# Designing a minibinder for an Anaerolineae ATP-binding protein

The target is an ATP-binding protein from Anaerolineae: MDKLPITLLTGPAACGKNTIAHIYATRYSPRCAVIDTDVLRWMLRNPHLAPWPNDSTDALAQGQHRLGIKHACMLAKSFLAEHCEVIICDVVGDRHAQRYRDLLLDNDLRIVLLLPTWEETLARLQARPSSVTNAEARLLYDQQSHLTNYDVKMDNTHQPAESIAARLHDLIHQA

The starting minibinder: MTEAERDAATKRLFALGRRYAATDDPAEKQAIVDEARPIEIEYFGDDPTDEKLERFMEKLGRQ

Predicted structure:
Amino acid sequence: MDKLPITLLTGPAACGKNTIAHIYATRYSPRCAVIDTDVLRWMLRNPHLAPWPNDSTDALAQGQHRLGIKHACMLAKSFLAEHCEVIICDVVGDRHAQRYRDLLLDNDLRIVLLLPTWEETLARLQARPSSVTNAEARLLYDQQSHLTNYDVKMDNTHQPAESIAARLHDLIHQA
Amino acid sequence: MTEAERDAATKRLFALGRRYAATDDPAEKQAIVDEARPIEIEYFGDDPTDEKLERFMEKLGRQ
């Protein structure tokens, strides 16, 4: 019996991970759940924290980030039991990526880094309303550019989200 | 602008975030946001809203 894949899609602000995940899930997979781990984190309402991945020394913020990973993995396993392929969208550092691997040890997990150039990232931030400042986006970009704990890195500079979703399908199902 | 100048601006933003987390005074919080905005404009080419800056300062204060 073939294991259904779980794909963790990470990358800096404006890299397009949610858009690519939704195109993949609606166009390229017969049955796929998309889990946005930040949506799960915001279910915890008090304290209402916006944790910074990998750079936090605050134990409460670290715990909230880690709890989101736990919940995402629990939901992913539940969807797999219902015969759904899963994409998880989460911005992770190397230690958080390792936590996904540890919690999903018995599953077919692939970690994909979407990393455009900074110039393309900035252009995307300027072209549309954004929830983050340019300084925040640059700090997050720099963190993501130094990520090492991934299986595949995709440079999506100047590529439409549809093209990247198609490449993701080929990567997941034709390896 | 040099990479060293951007690094220094980043350190200033982290210091502002720590001050932001250390106070419950809304007037002090607004003053911190007002200090952060020119750094964003000059070094990062952004003129963000107070709401964005408040979220960013809170995140940095949790680092």
């Amino acid at each position: 019996m073939d294991k259904l894949p779980i794909t963790l899609l990470t990358g800096p602000a404006a890299c397009g991970k949610n858009t690519i995940a939704h195109i993949y899930a609606t166009r390229y997979s017969p049955r796929c759940a998309v889990i946005d781990t930040d949506v799960l984190r915001w279910m915890l309402r008090n304290p209402h924290l916006a944790p910074w991945p990998n750079d936090s020394t605050d134990a409460l913020a670290q715990g909230q980030h880690r709890l989101g990973i736990k919940h995402a993995c629990m939901l992913a396993k539940s969807f797999l039991a219902e015969h759904c392929e899963v994409i998880i969208c989460d911005v992770v550092g190397d230690r958080h990526a390792q936590r996904y691997r540890d919690l999903l040890l018995d599953n077919d997990l692939r970690i994909v880094l979407l990393l455009p150039t900074w110039e393309e990232t900035l252009a995307r931030l300027q072209a549309r309303p954004s929830s983050v400042t340019n300084a925040e986006a640059r700090l997050l970009y720099d963190q993501q550019s130094h990520l090492t704990n991934y299986d595949v890195k995709m440079d999506n500079t100047h590529q439409p989200a549809e093209s990247i979703a198609a490449r993701l399908h080929d990567l997941i199902h034709q390896a | 602008m040099t990479e060293a100048e951007r690094d220094a601006a980043t350190k200033r933003l982290f210091a502002l975030g720590r001050r932001y987390a250390a106070t419950d005074d809304p007037a002090e919080k607004q003053a911190i946001v007002d200090e952060a905005r020119p750094i964003e404009i000059e070094y990062f080419g952004d003129d963000p809203t107070d709401e964005k800056l408040e979220r960013f300062m809170e995140k940095l204060g949790r680092q």

All structures and outcomes here are computed predictions of the interface, untested by experiment.

## The binder's first and third helices

Q: How does Thr10→Leu + Phe56→Leu, in binder helices 1 and 3, compare with the start?

A: It ranks higher and becomes the parent sequence, the design that receives the next replacements. Leu10 keeps threonine's contact with target Leu139, offering it a more hydrophobic partner. Phe56 lies against target Trp52, Ala135, Glu136 and Leu139, whereas the smaller Leu56 retains only Glu136. Binder Glu40 gains a hydrogen bond to the backbone of target Asn134, while binder Gly45 loses its bond to that residue. Neither leucine can be credited alone.

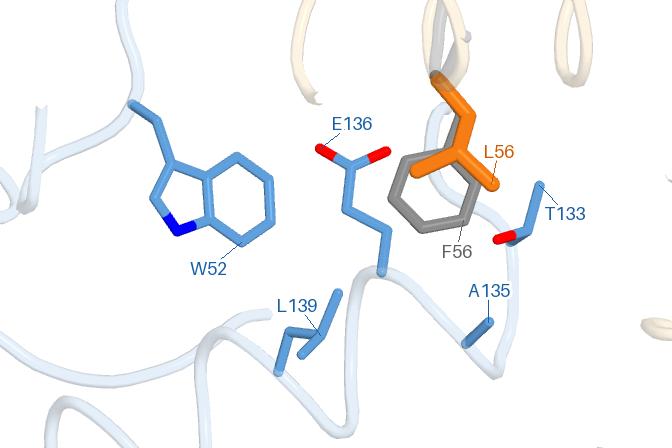
Phe56→Leu near target Trp52, Ala135, Glu136 and Leu139, with the old side chain gray, the new one orange and target residues blue. Throughout, dashed lines are the polar contacts of just the one model drawn; the text counts only contacts that most of the models share.

Q: What does Phe14→Ile + Lys52→Gln do in the same helices?

A: The variant ranks far lower and has no reliable placement on the target. In the parent sequence, Phe14 rests against target Leu139, while binder Lys52 hydrogen-bonds to the backbone of target Ser130 and touches Ser131. Both replacements are shorter and may fail to reach these partners.

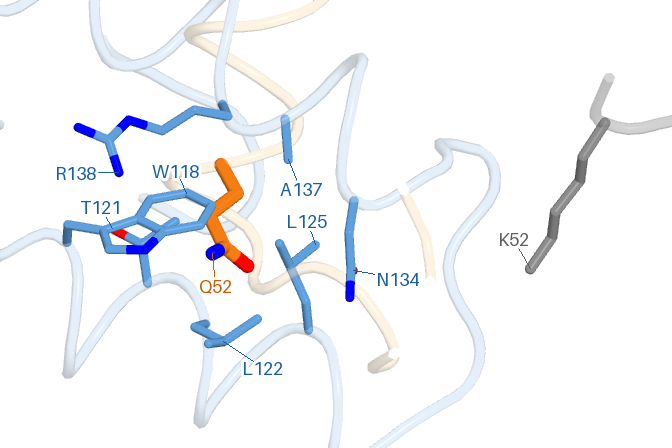
Lys52→Gln, overlaid on the earlier design's pose, with target Trp118, Leu122, Asn134 and Arg138.

Q: How does Leu10→Ile + Gln63→Leu fare?

A: It is a predicted loss. Ile10 still meets target Leu139, and Leu63, at the binder's tail, keeps target Trp52 and adds Ser56. These contacts do not explain the drop, though isoleucine's branching near the backbone may suit helix 1 less well.

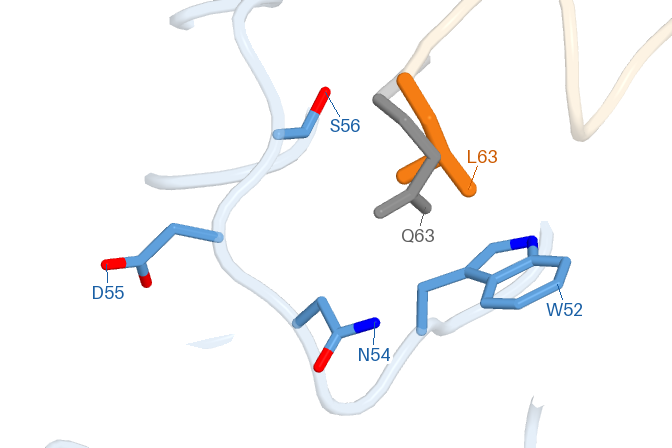
Gln63→Leu with target Trp52, Asn54, Asp55 and Ser56.

## The middle loop and its flanking helices

Q: What follows from Arg6→Trp + Asp46→Ile + Lys59→Met?

A: Affinity is expected to fall sharply, and the binding mode becomes uncertain. Arg6 sits beside the like-charged target Arg138, so replacing it might relieve repulsion. However, isoleucine cannot reproduce the hydrogen bond from loop residue Asp46 to the backbone of target Asn134, and methionine cannot form Lys59's salt bridge with target Glu136. Which replacement matters most is unresolved.

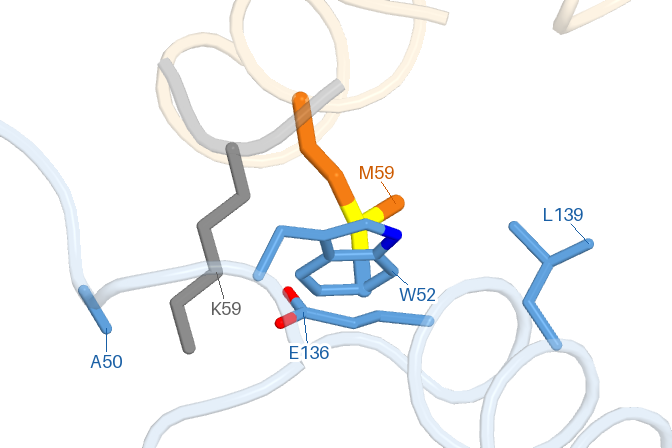
Lys59→Met with target Ala50, Trp52, Glu136 and Leu139.

Q: What happens with Phe44→Tyr + Lys52→Tyr?

A: This pair ranks far lower, with no dependable docked structure. Phe44, in helix 2, lies against target Asn134 and Ala135 and hydrogen-bonds to Asn134 through its backbone. Tyrosine adds a hydroxyl that may be awkward there. At binder position 52, a rigid ring may be unable to follow lysine's path to target Ser130.

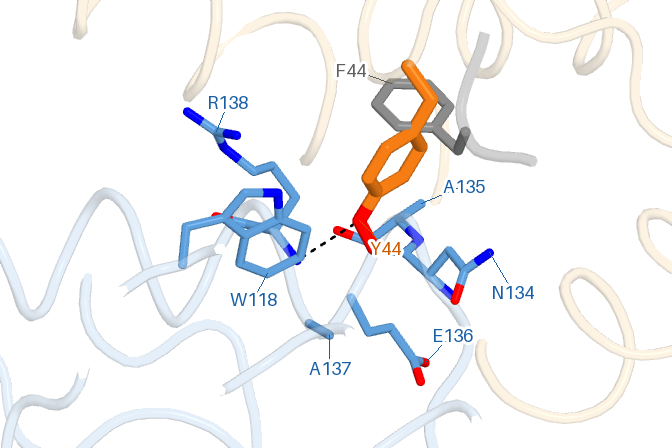
Phe44→Tyr with target Trp118, Asn134, Ala135 and Arg138.

Q: How does Arg6→Phe + Lys52→Pro compare?

A: The predicted loss is large, and the complex cannot be modelled with confidence. Phenylalanine removes the positive charge near target Arg138, but proline cannot supply lysine's side-chain bond to target Ser130. Lacking a backbone NH, it may also distort helix 3.

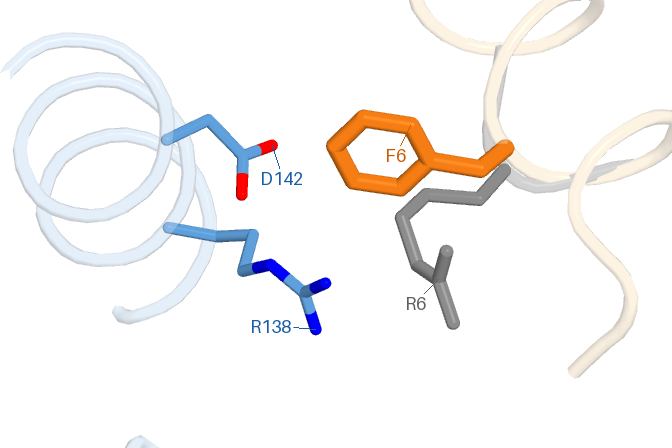
Arg6→Phe, overlaid on the earlier design's pose, with target Arg138 and Asp142.

Q: What is the effect of Glu40→Asp + Pro48→Tyr + Arg55→Phe?

A: It ranks far below the parent sequence and finds no convincing position. Glu40 hydrogen-bonds to target Thr133 and to the backbone of Asn134 and Ala135, a network that the shorter aspartate may not reach. Pro48 rests on target Thr133, and Arg55 bonds to the backbone of target Ser131. Aromatic rings at these positions could crowd that target loop.

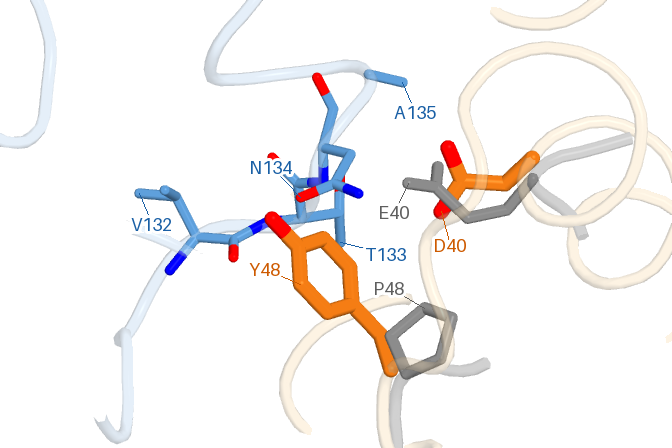
Glu40→Asp + Pro48→Tyr, overlaid on the earlier design's pose, with target Val132, Thr133, Asn134 and Ala135.

Q: Where does Arg6→Gln + Asp46→Ser land?

A: It ranks lower. Gln6 trades a like-charge encounter for hydrogen bonds to target Trp118 and Arg138, and binder Asp7 gains a salt bridge with Arg138. Against that, Ser46 touches target Asn134 without aspartate's bond to its backbone, and binder Glu3 approaches the like-charged target Glu119. These costs may outweigh the new bonds.

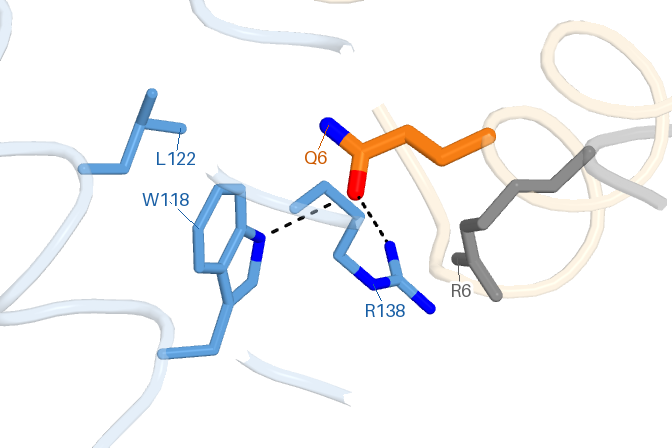
Arg6→Gln with target Trp118, Leu122 and Arg138.

## The edges of the interface

Q: What comes of Gly45→Ala + Leu53→Ile + Arg62→Tyr?

A: A large loss is predicted, with the binder's position left in doubt. The original residues only graze the target: Gly45 at Asn134, Leu53 at Thr133, and Arg62 around Ala50 and Asp58. Such light contacts explain little. The middle loop may need a backbone shape that glycine adopts more easily than alanine.

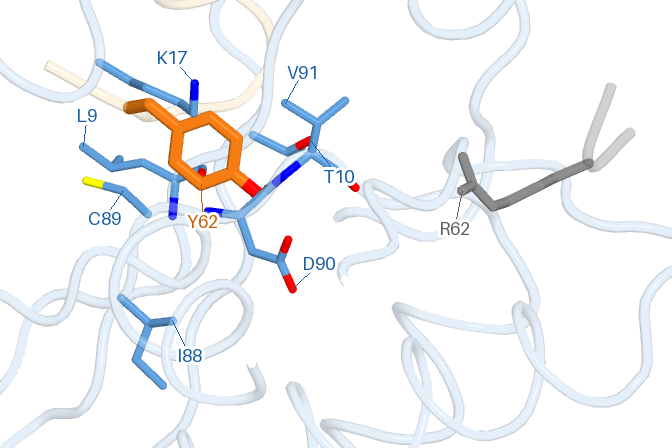
Arg62→Tyr, overlaid on the earlier design's pose, with target Thr10, Lys17, Asp90 and Val91.

Q: How does Leu10→Ile + Lys59→Asn + Gln63→Ser perform?

A: It is expected to reduce affinity. Ile10 keeps target Leu139. Asn59 stays against target Trp52, but loses Ala50 and exchanges the salt bridge with Glu136 for a hydrogen bond. Ser63 only brushes target Trp52, so the shorter side chains seem to cover this aromatic patch less well.

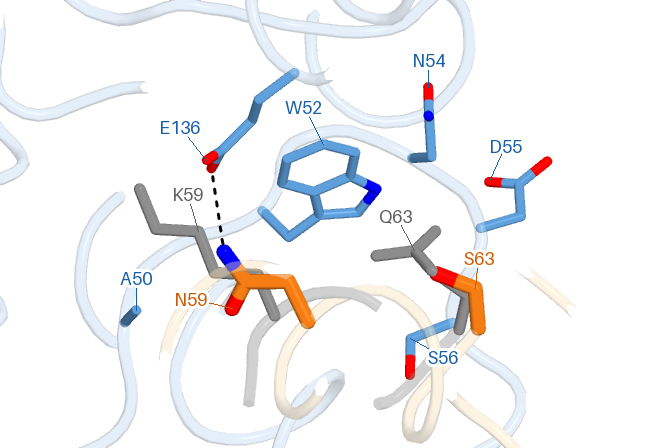
Lys59→Asn + Gln63→Ser with target Ala50, Trp52, Ser56 and Glu136.

Q: What does Asp7→Gln + Pro38→Ala bring?

A: The result is a predicted gain, and this variant becomes the parent sequence. Asp7 has no lasting target contact, whereas Gln7 hydrogen-bonds to target Asp142. A longer, neutral hydrogen-bond donor suits an acidic partner better than another acid does. Position 38 has no steady contact either way, though alanine may steady helix 2. The gain comes despite binder Glu40 losing its bond to target Asn134.

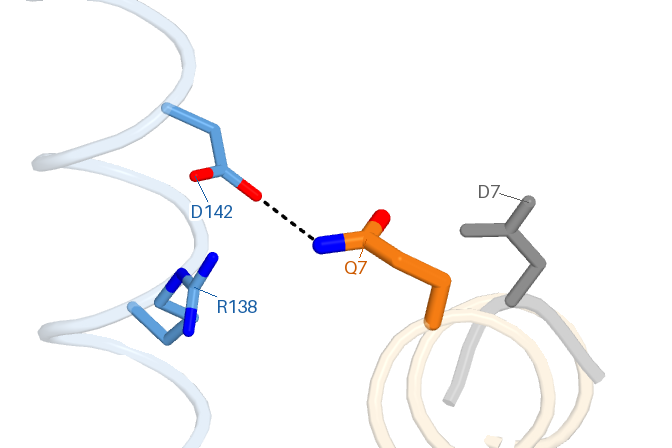
Asp7→Gln with target Arg138 and Asp142.

## Around the target's Asn134 helix

Q: How does Glu40→Tyr + Asp46→Glu turn out?

A: It ranks far lower, and no trustworthy complex emerges. Glu40 bonds to target Thr133 and the backbone of Ala135, and Asp46 to the backbone of Asn134. Acids suit the exposed NH groups at the start of a helix. Tyr40 removes one such charge, while Glu46 keeps its charge but may overshoot.

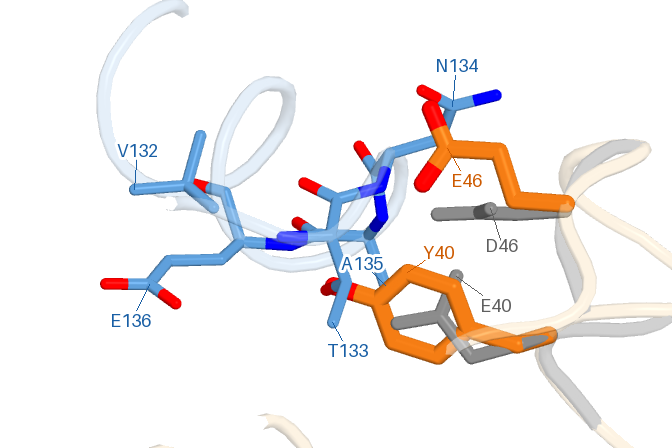
Glu40→Tyr + Asp46→Glu, overlaid on the earlier design's pose, with target Thr133, Asn134 and Ala135.

Q: What about Gln7→Asp + Leu10→Val?

A: This variant ranks lower. Restoring Asp7 removes the hydrogen bond to target Asp142. Leu10 by now touches both target Ala135 and Leu139, while the smaller Val10 reaches only Leu139. Either loss could contribute, and a regained backbone bond from binder Gly45 to target Asn134 apparently does not compensate.

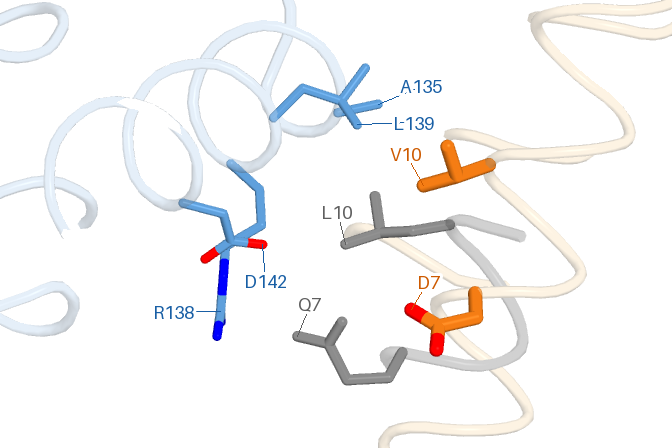
Gln7→Asp + Leu10→Val with target Ala135, Arg138, Leu139 and Asp142.

Q: What results from Phe44→Asn + Leu60→Ile?

A: Predicted affinity drops steeply, and the docking is unreliable. Phe44 spans target Asn134, Ala135 and Arg138, a surface that small, polar asparagine probably cannot cover. Leu60 only skims target Leu139, which makes position 44 the likelier cause, without proving it.

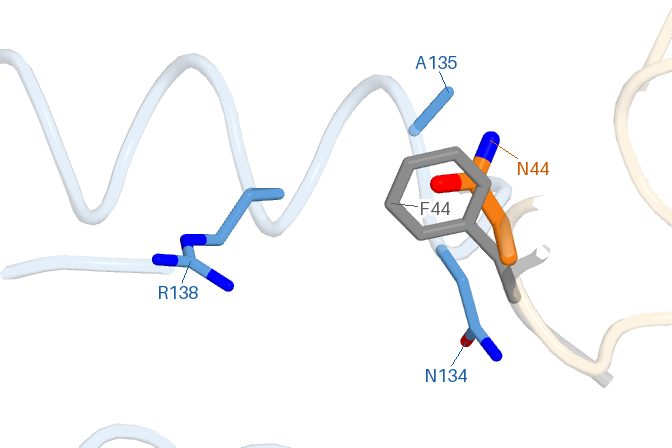
Phe44→Asn with target Asn134, Ala135 and Arg138.

Q: How does Glu3→Asp + Leu13→Ala + Lys59→Ile fare?

A: It is expected to enhance affinity and becomes the parent sequence. Asp3 preserves glutamate's salt bridge with target Arg138, and Ala13 gives up a faint contact with target Ala135. Ile59 keeps target Ala50 and Trp52, a nonpolar patch suited to its side chain. Lysine's salt bridge with target Glu136 passes to binder Arg55, which releases target Ser131.

Elsewhere, binder Arg62 bonds to the backbone of target Ala50, binder Gln63 leaves target Trp52, and binder Arg6 no longer sits close to target Arg138. The benefit may come from this wider rearrangement.

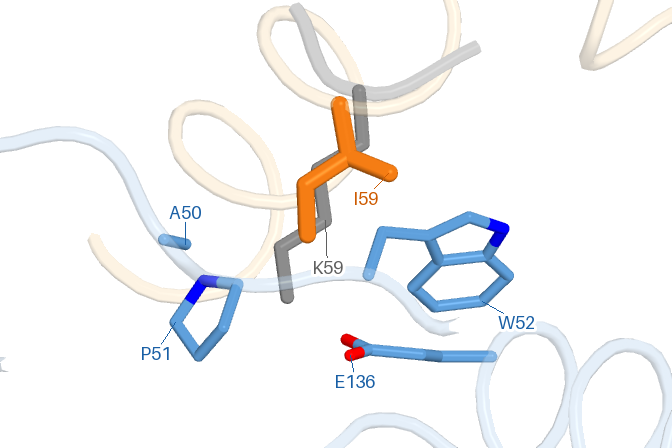
Lys59→Ile with target Ala50, Pro51, Trp52 and Glu136.

Q: What is the outcome of Asp3→Glu + Phe44→Tyr + Ile59→Lys?

A: It ranks far lower. Glu3 makes no steady contact with target Arg138, and Lys59 takes target Glu136 back from binder Arg55. Binder Gln7 loses target Asp142, binder Leu10 loses target Ala135, and the like-charge encounter at Arg6 returns. Tyr44 keeps phenylalanine's contacts, yet Glu3 and Lys59 both belonged to earlier parent sequences, so suspicion falls on the added hydroxyl, although no variant isolates it.

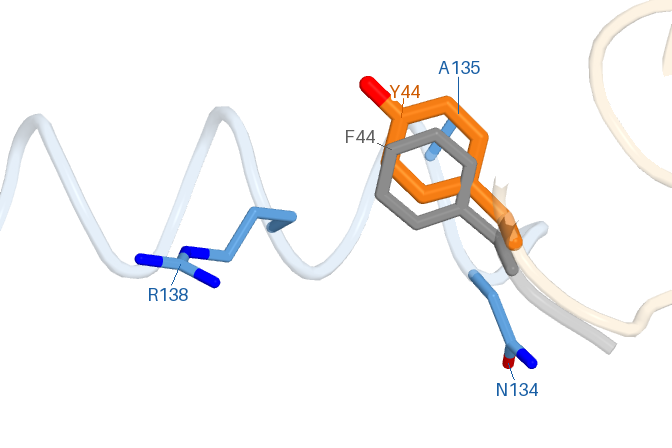
Phe44→Tyr with target Asn134, Ala135 and Arg138.

## What this target wants from a binder

The best design carries Glu3→Asp + Asp7→Gln + Thr10→Leu + Leu13→Ala + Pro38→Ala + Phe56→Leu + Lys59→Ile. It ranks far higher than the start, with a confidently predicted interface.

Its sequence: MTDAERQAALKRAFALGRRYAATDDPAEKQAIVDEARAIEIEYFGDDPTDEKLERLMEILGRQ

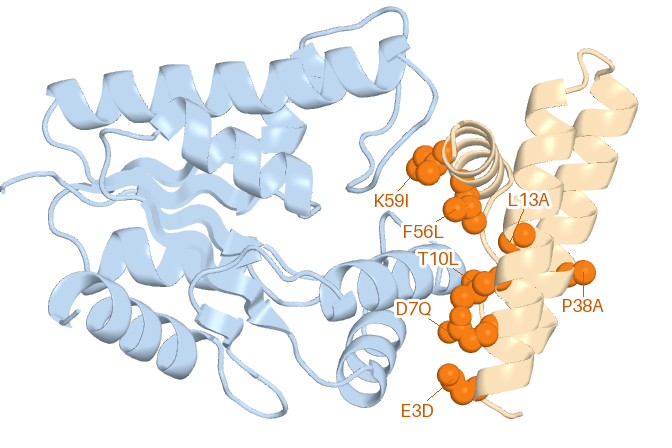
The final complex, with the target pale blue, the binder pale orange and side chains that differ from the start as orange spheres.

The predictions favor a close fit around target residues 130 to 135. Binder Glu40 and Asp46 supply acids for the exposed backbone, Phe44 and Pro48 provide nonpolar cover, and Lys52 reaches Ser130. Every variant altering one of these ranks lower, though always alongside other replacements.

Further along the target helix, they favor hydrophobic binder residues Leu10, Phe14 and Leu60 around Leu139, with Leu56 against Glu136. The target's charges take complementary partners: Asp3 for Arg138, Gln7 for Asp142 and Arg55 for Glu136. At target Ala50 and Trp52, nonpolar Ile59 fits, with binder Arg62 bonding to the nearby backbone.

The predictions argue against changing the length of the acids at binder positions 40 and 46, putting tyrosine or asparagine at 44, replacing Lys52, or using isoleucine or valine at 10. New contacts alone are a poor guide, since several variants gain some and still rank lower.